Side-chain swaps in a nanobody designed against a Halosimplex protein

The target is a DUF7344 domain-containing protein from Halosimplex, possibly a single domain of it, with this sequence: MTVDDEDELDTAFELLADRRRRAVVEFLRAAPRGALELPALVDAVATECEADPDALASSLHHRHLPKLDDAGVVEFDREEGVVSYDSHPLVERCLDVAQSYRSDQWMHRSSKSD

The starting nanobody, numbered sequentially along the chain rather than by an antibody scheme, is: QVQLVETGGGLVQPGGSLKLSCAASGSTSGIFSMGWYRQAPGKQRELVATMIGKYIIHSEDSVKGRFTISRDNAKNTVYLQMNSLKPEDTAVYYCNAKVFRGFINDYWGQGTQVTVSS

All the structures and changes in binding described here come from computation, not from measurement.

The first trial puts serine in place of the nanobody's Gly102, in CDR3, and the swap is predicted to weaken binding. The glycine only grazes the target's Glu48 and Arg102, and with serine the nanobody cannot be placed reliably on the target. So little contact hardly explains the loss, but glycine allows backbone angles that other residues resist, and the loop may need that freedom. The starting design remains the incumbent, the best design so far, against which each trial is judged.

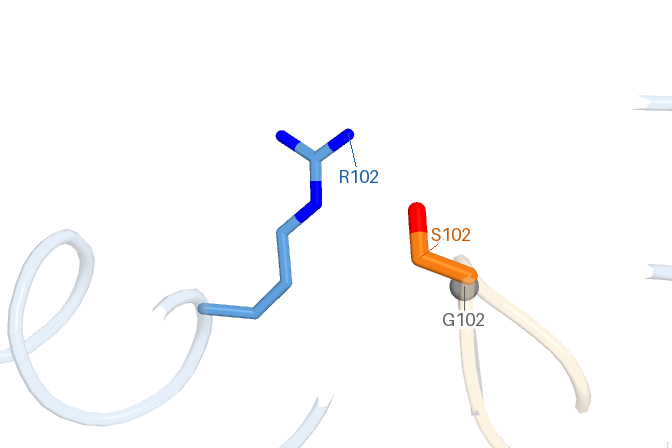
Serine in place of Gly102 near the target's Arg102, with the old side chain gray, the new one orange and the target's residues blue. In every panel, a dashed line is a polar contact in that particular model; a bond that most other predictions lack is treated as absent in the text.

The second trial makes two swaps in CDR2, glycine in place of Ile52 and histidine in place of Tyr55. Predicted binding is reduced. Ile52 lies at the edge of contact with the target's Leu36 and Ala44, while Tyr55 rests against its Pro39, Ala40 and Asp43. The variant has no dependable bound arrangement. Both swaps remove hydrophobic surface, which may leave this helix poorly covered, though their effects cannot be separated.

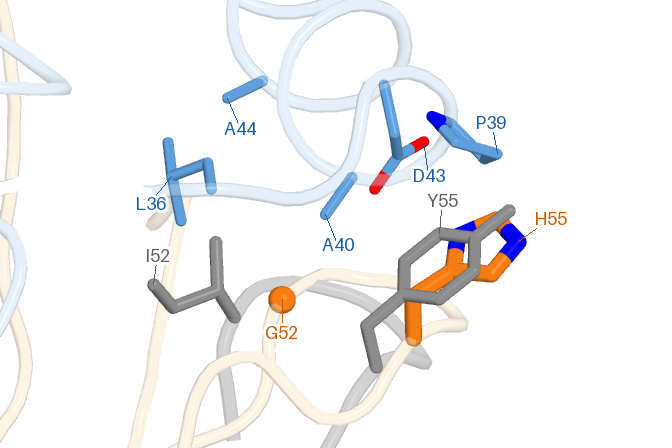
Glycine in place of Ile52 and histidine in place of Tyr55, with the target's Leu36, Pro39, Ala40, Asp43 and Ala44.

In the third trial, tyrosine in place of Phe100 in CDR3 is predicted to boost binding greatly. Both rings lie against the target's Ala23, Glu26, Phe27 and Glu48. The new contacts appear elsewhere, as the nanobody's Thr50 and His58 meet the target's Pro32 and its Ile57 meets the target's Leu36. Tyrosine plausibly suits a site that is partly hydrophobic and partly acidic, keeping the ring while adding a polar tip, although no hydrogen bond from that hydroxyl is identified. The Tyr100 design becomes the incumbent.

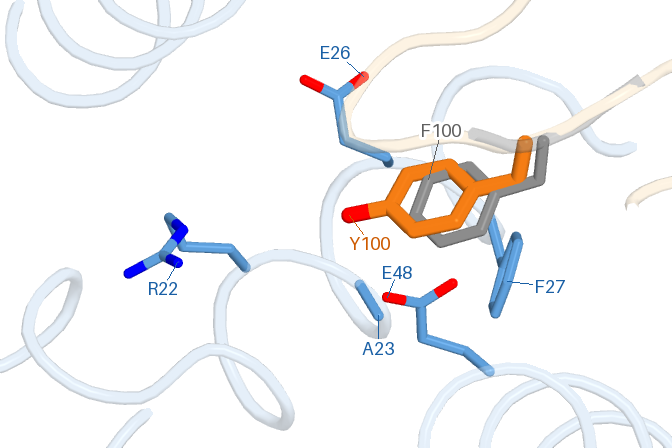
Tyrosine in place of Phe100, with the target's Arg22, Ala23, Glu26, Phe27 and Glu48.

Proline in place of Ile104, also in CDR3, is the fourth trial, and it is predicted to diminish binding sharply. The isoleucine sits against the target's Glu26 and Phe27, whereas the proline variant yields no credible complex. Proline trades a projecting, branched side chain for a ring that restricts the backbone and removes its amide hydrogen, so both packing and loop shape may suffer.

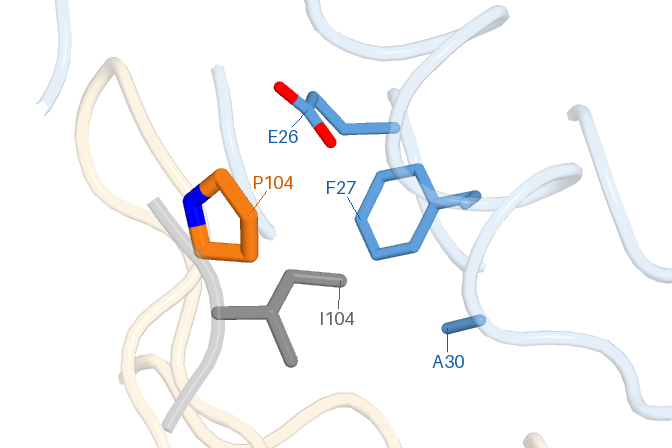
Proline in place of Ile104, with the target's Glu26, Phe27 and Ala30.

The fifth trial combines aspartate in place of Lys54 in CDR2 with phenylalanine in place of Tyr100. Predicted binding falls steeply. Lys54 brushes the target's Asp43, Tyr100 fills the site around its Phe27, and after the swaps the docking is uncertain. An aspartate could be repelled by Asp43, but the return to phenylalanine undoes a large gain and might account for the result alone.

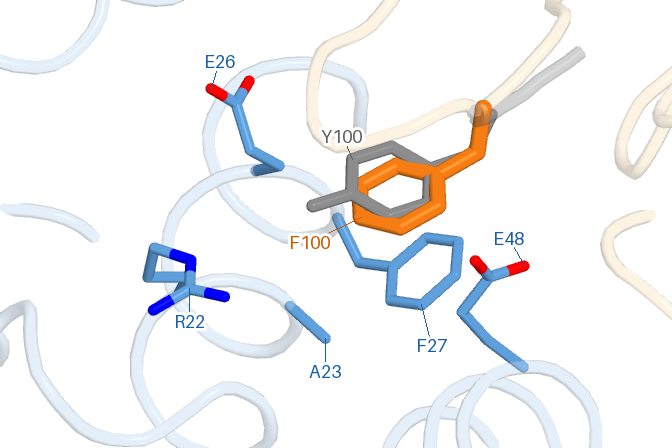
Phenylalanine in place of Tyr100, with the target's Arg22, Ala23, Glu26, Phe27 and Glu48.

With isoleucine in place of Tyr55, the sixth trial is predicted to weaken binding severely. In the incumbent the tyrosine covers the target's Pro39 and Ala40, while the variant finds no convincing position. Hydrophobicity alone is apparently not enough here. A broad ring may lie across these small residues better than a branched chain can, an inference also compatible with the earlier loss involving the smaller histidine ring.

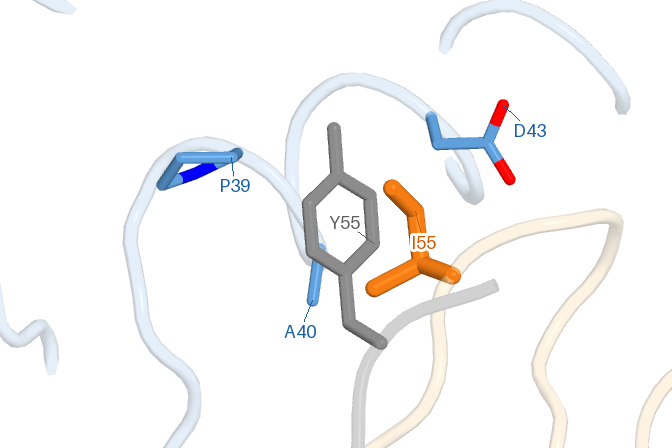
Isoleucine in place of Tyr55, with the target's Pro39, Ala40 and Asp43.

The seventh trial introduces aspartate in place of Gly53 in CDR2 and alanine in place of Lys98 in CDR3, and predicted binding is much reduced. The original residues make only glancing contact, Gly53 with the target's Asp43 and Lys98 with its Ala30. No trustworthy complex emerges for the variant. Both swaps make the nanobody more negative near an acidic surface, and losing glycine may also strain CDR2, but neither can be singled out.

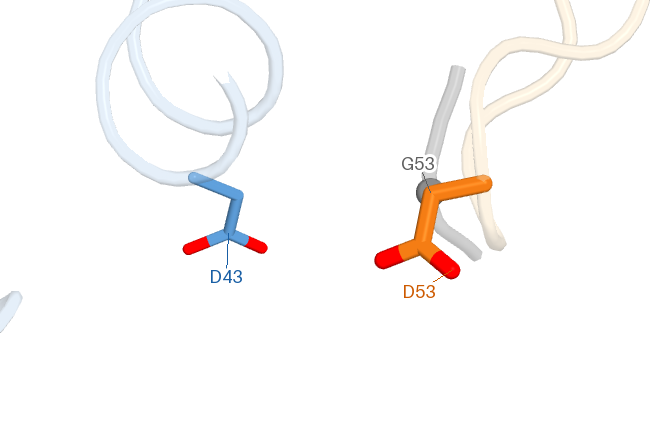
Aspartate in place of Gly53, with the target's Asp43.

Leucine in place of His58 in CDR2 accompanies phenylalanine in place of Tyr100 in the eighth trial. Together they are predicted to diminish binding greatly. His58 leans on the target's Pro32 and Tyr100 on its Ala23, Glu26, Phe27 and Glu48, but the variant's placement is too uncertain to assign contacts. Since giving up Tyr100 is already known to be costly in these predictions, the trial says little about leucine.

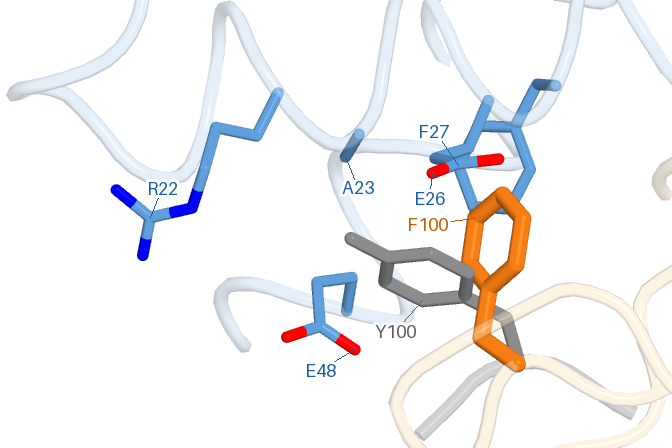
Phenylalanine in place of Tyr100, with the variant laid onto the earlier design's pose beside the target's Arg22, Ala23, Glu26, Phe27 and Glu48.

The ninth trial places glutamine at Lys98 and alanine at Ile104, and the pair is predicted to weaken binding by a wide margin. Lys98 is only just within reach of the target's Ala30, while Ile104 presses on its Glu26 and Phe27. The variant has no well-defined bound position. Alanine may be too short to do the work of isoleucine, although the lost lysine charge could matter too. The Tyr100 design is still the incumbent.

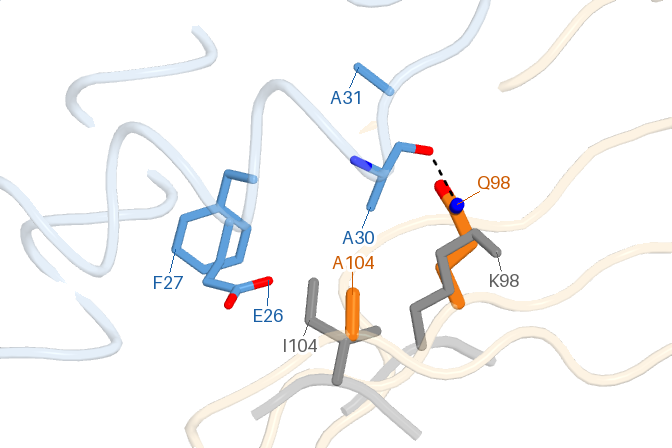
Alanine in place of Ile104 and glutamine in place of Lys98, with the target's Glu26, Phe27, Ala30 and Ala31.

In the tenth trial, tyrosine in place of His58 is predicted to strengthen binding. Where histidine lies against the target's Pro32, tyrosine spans both Pro32 and Arg33, and the nanobody's Ile52 also settles against the target's Ala44. Aromatic rings pair well with proline rings and with arginine side chains, so the larger ring probably covers this target loop more fully. Tyr58 joins Tyr100 in the new incumbent.

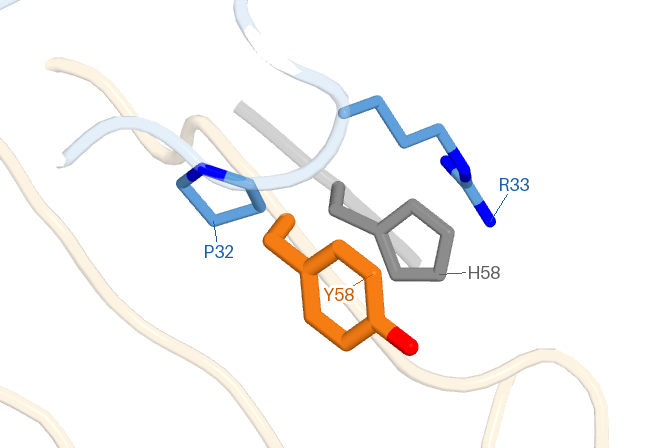
Tyrosine in place of His58, with the target's Pro32 and Arg33.

The eleventh trial pairs tyrosine in place of Phe32 in CDR1 with valine in place of Ile104. Predicted binding is improved. Phe32 contacts the target's Phe27, and tyrosine keeps that contact while extending to its Ala44 and Thr47, bridging two helices. At position 104, valine retains the target's Glu26 but meets Ala30 instead of Phe27. The tyrosine's longer reach may help, and valine preserves the branching that proline and alanine lack, but the gain belongs to the pair. Both swaps are carried forward into the incumbent.

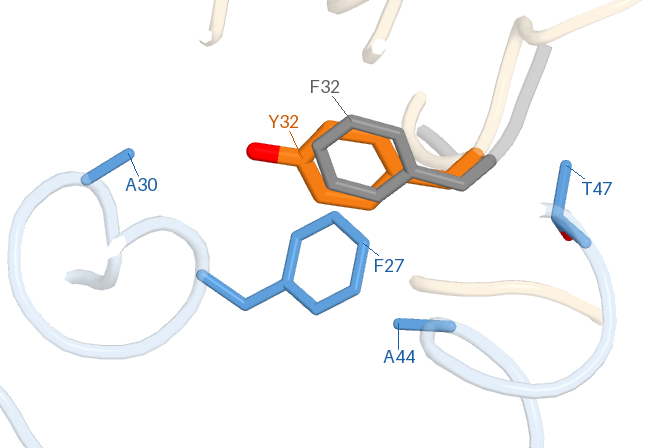
Tyrosine in place of Phe32, with the target's Phe27, Ala30, Ala44 and Thr47.

Lysine in place of Ile52 and tyrosine in place of Lys98 make up the twelfth trial, which is predicted to diminish binding drastically. By now Ile52 nestles among the target's Leu36, Ala40 and Ala44, while Lys98 still only skims its Ala30. The variant cannot be docked with any assurance. Burying a charge in that hydrophobic patch would be costly, even with the target's Asp43 nearby. However, every variant so far that replaces Lys98 has fared badly, always with a second swap, so the cause stays open.

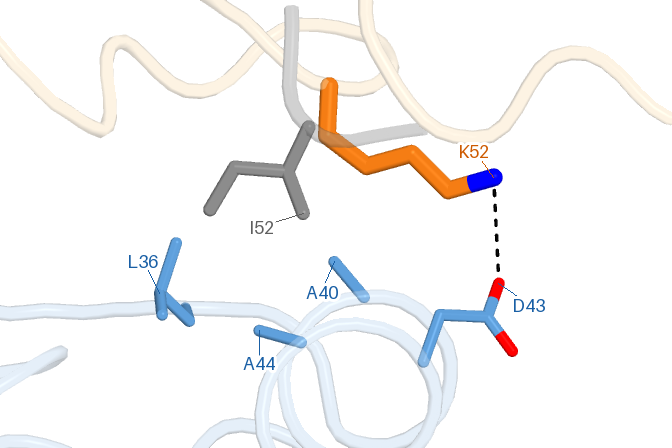
Lysine in place of Ile52, with the target's Leu36, Ala40, Asp43 and Ala44.

The thirteenth trial puts serine in place of Tyr100, and predicted binding is greatly reduced. Serine still touches the target's Phe27 and forms a hydrogen bond to its Glu48, as does the backbone of the nanobody's Gly102. The ring's contacts with the target's Ala23 and Glu26 disappear, however, and the nanobody's Val104 loses Glu26 as well. The new hydrogen bonds apparently cannot repay the lost packing. Taken with the phenylalanine result, this suggests that the site wants ring and hydroxyl together.

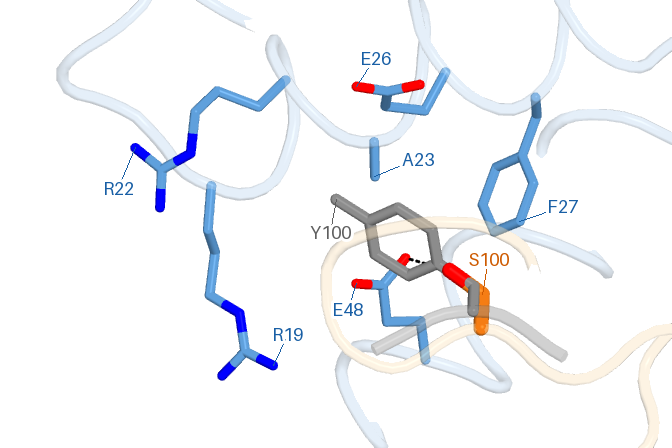
Serine in place of Tyr100, with the target's Arg19, Arg22, Ala23, Glu26, Phe27 and Glu48.

With methionine in place of Ile31 in CDR1, the fourteenth trial leaves predicted binding essentially unchanged. Either side chain makes only marginal contact with the target's Thr47. One hydrophobic residue replaces another at the rim of the interface, where there is probably little to gain or lose. The incumbent keeps Ile31.

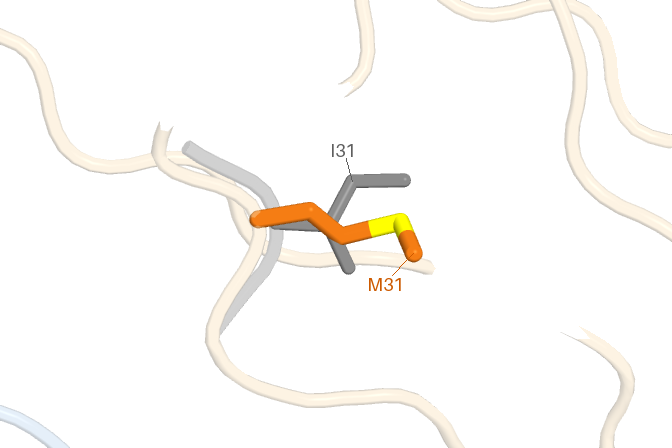
Methionine in place of Ile31, with no target residue close enough to be drawn.

The fifteenth trial tests tryptophan in place of Tyr58, and predicted binding stays about the same. Tryptophan lies against the target's Pro32 and Arg33 just as tyrosine does. This loop seems to accept either large aromatic side chain, with no further reward for the extra ring, and Tyr58 is retained.

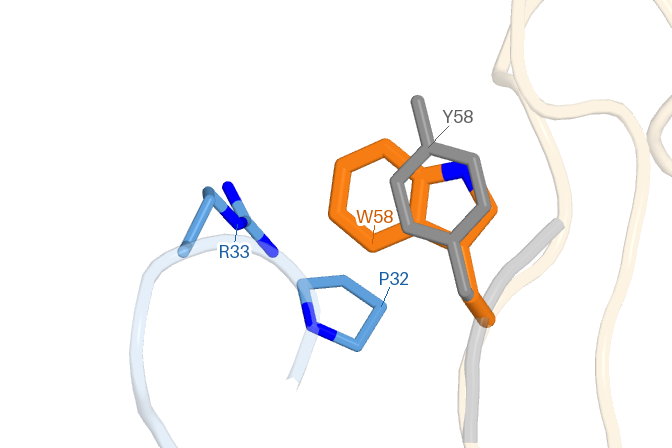
Tryptophan in place of Tyr58, with the target's Pro32 and Arg33.

In the sixteenth trial, tryptophan in place of both Tyr32 and Tyr100 is predicted to weaken binding substantially. Trp32 keeps the target's Phe27 and picks up Ala30, but gives up Ala44 and Thr47. Trp100 retains the target's Glu26, Phe27 and Glu48 but loses Ala23, and the nanobody's Ile52 slips away from the target's Ala40. Two bulkier rings around the same phenylalanine may crowd the interface and shift its fit, though the share of each is unknown.

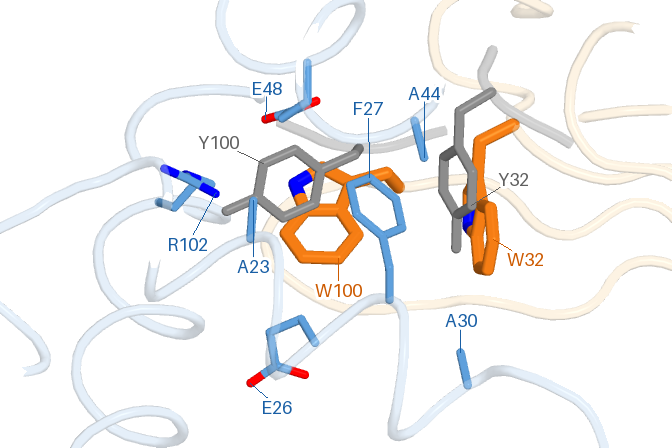
Tryptophan in place of Tyr32 and Tyr100, with the target's Ala23, Glu26, Phe27, Ala30, Ala44, Glu48 and Arg102.

The best design overall is the incumbent from the eleventh trial, carrying Tyr32, Tyr58, Tyr100 and Val104. It is predicted to bind far more strongly than the starting nanobody, and its interface is modelled with confidence. Its sequence is: QVQLVETGGGLVQPGGSLKLSCAASGSTSGIYSMGWYRQAPGKQRELVATMIGKYIIYSEDSVKGRFTISRDNAKNTVYLQMNSLKPEDTAVYYCNAKVYRGFVNDYWGQGTQVTVSS

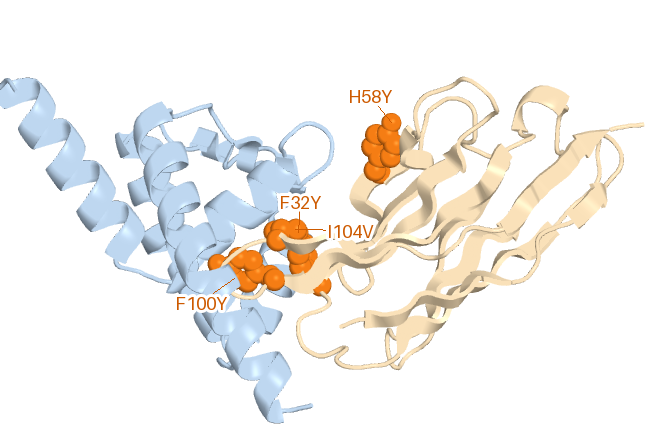
The whole final complex, with the target pale blue, the nanobody pale orange and the side chains that differ from the start as orange spheres.

For this target, the predictions favor aromatic rings with polar tips, supported by branched hydrophobic side chains. The clearest preference is for tyrosine at nanobody position 100, against the target's Ala23, Glu26, Phe27 and Glu48. Tyr32 and Val104, favored as a pair, cover the neighboring helical surface. Position 55 does best with tyrosine over the target's Pro39 and Ala40, and position 58 with tyrosine or tryptophan over its Pro32 and Arg33. Ile52 occupies the hydrophobic patch at the target's Leu36, Ala40 and Ala44. The nanobody's Leu47 and Ile57 against the target's Pro32, and its Phe103 against the target's Gln99, Arg102 and Ser103, complete the interface but are never varied.

The predictions disfavor serine or phenylalanine at nanobody position 100, isoleucine at 55, proline at 104 and serine at 102. On the less direct evidence of paired swaps, they also argue against shrinking or charging Ile52, putting alanine at 104, placing aspartate near the target's Asp43, replacing Lys98, and enlarging both Tyr32 and Tyr100 to tryptophan.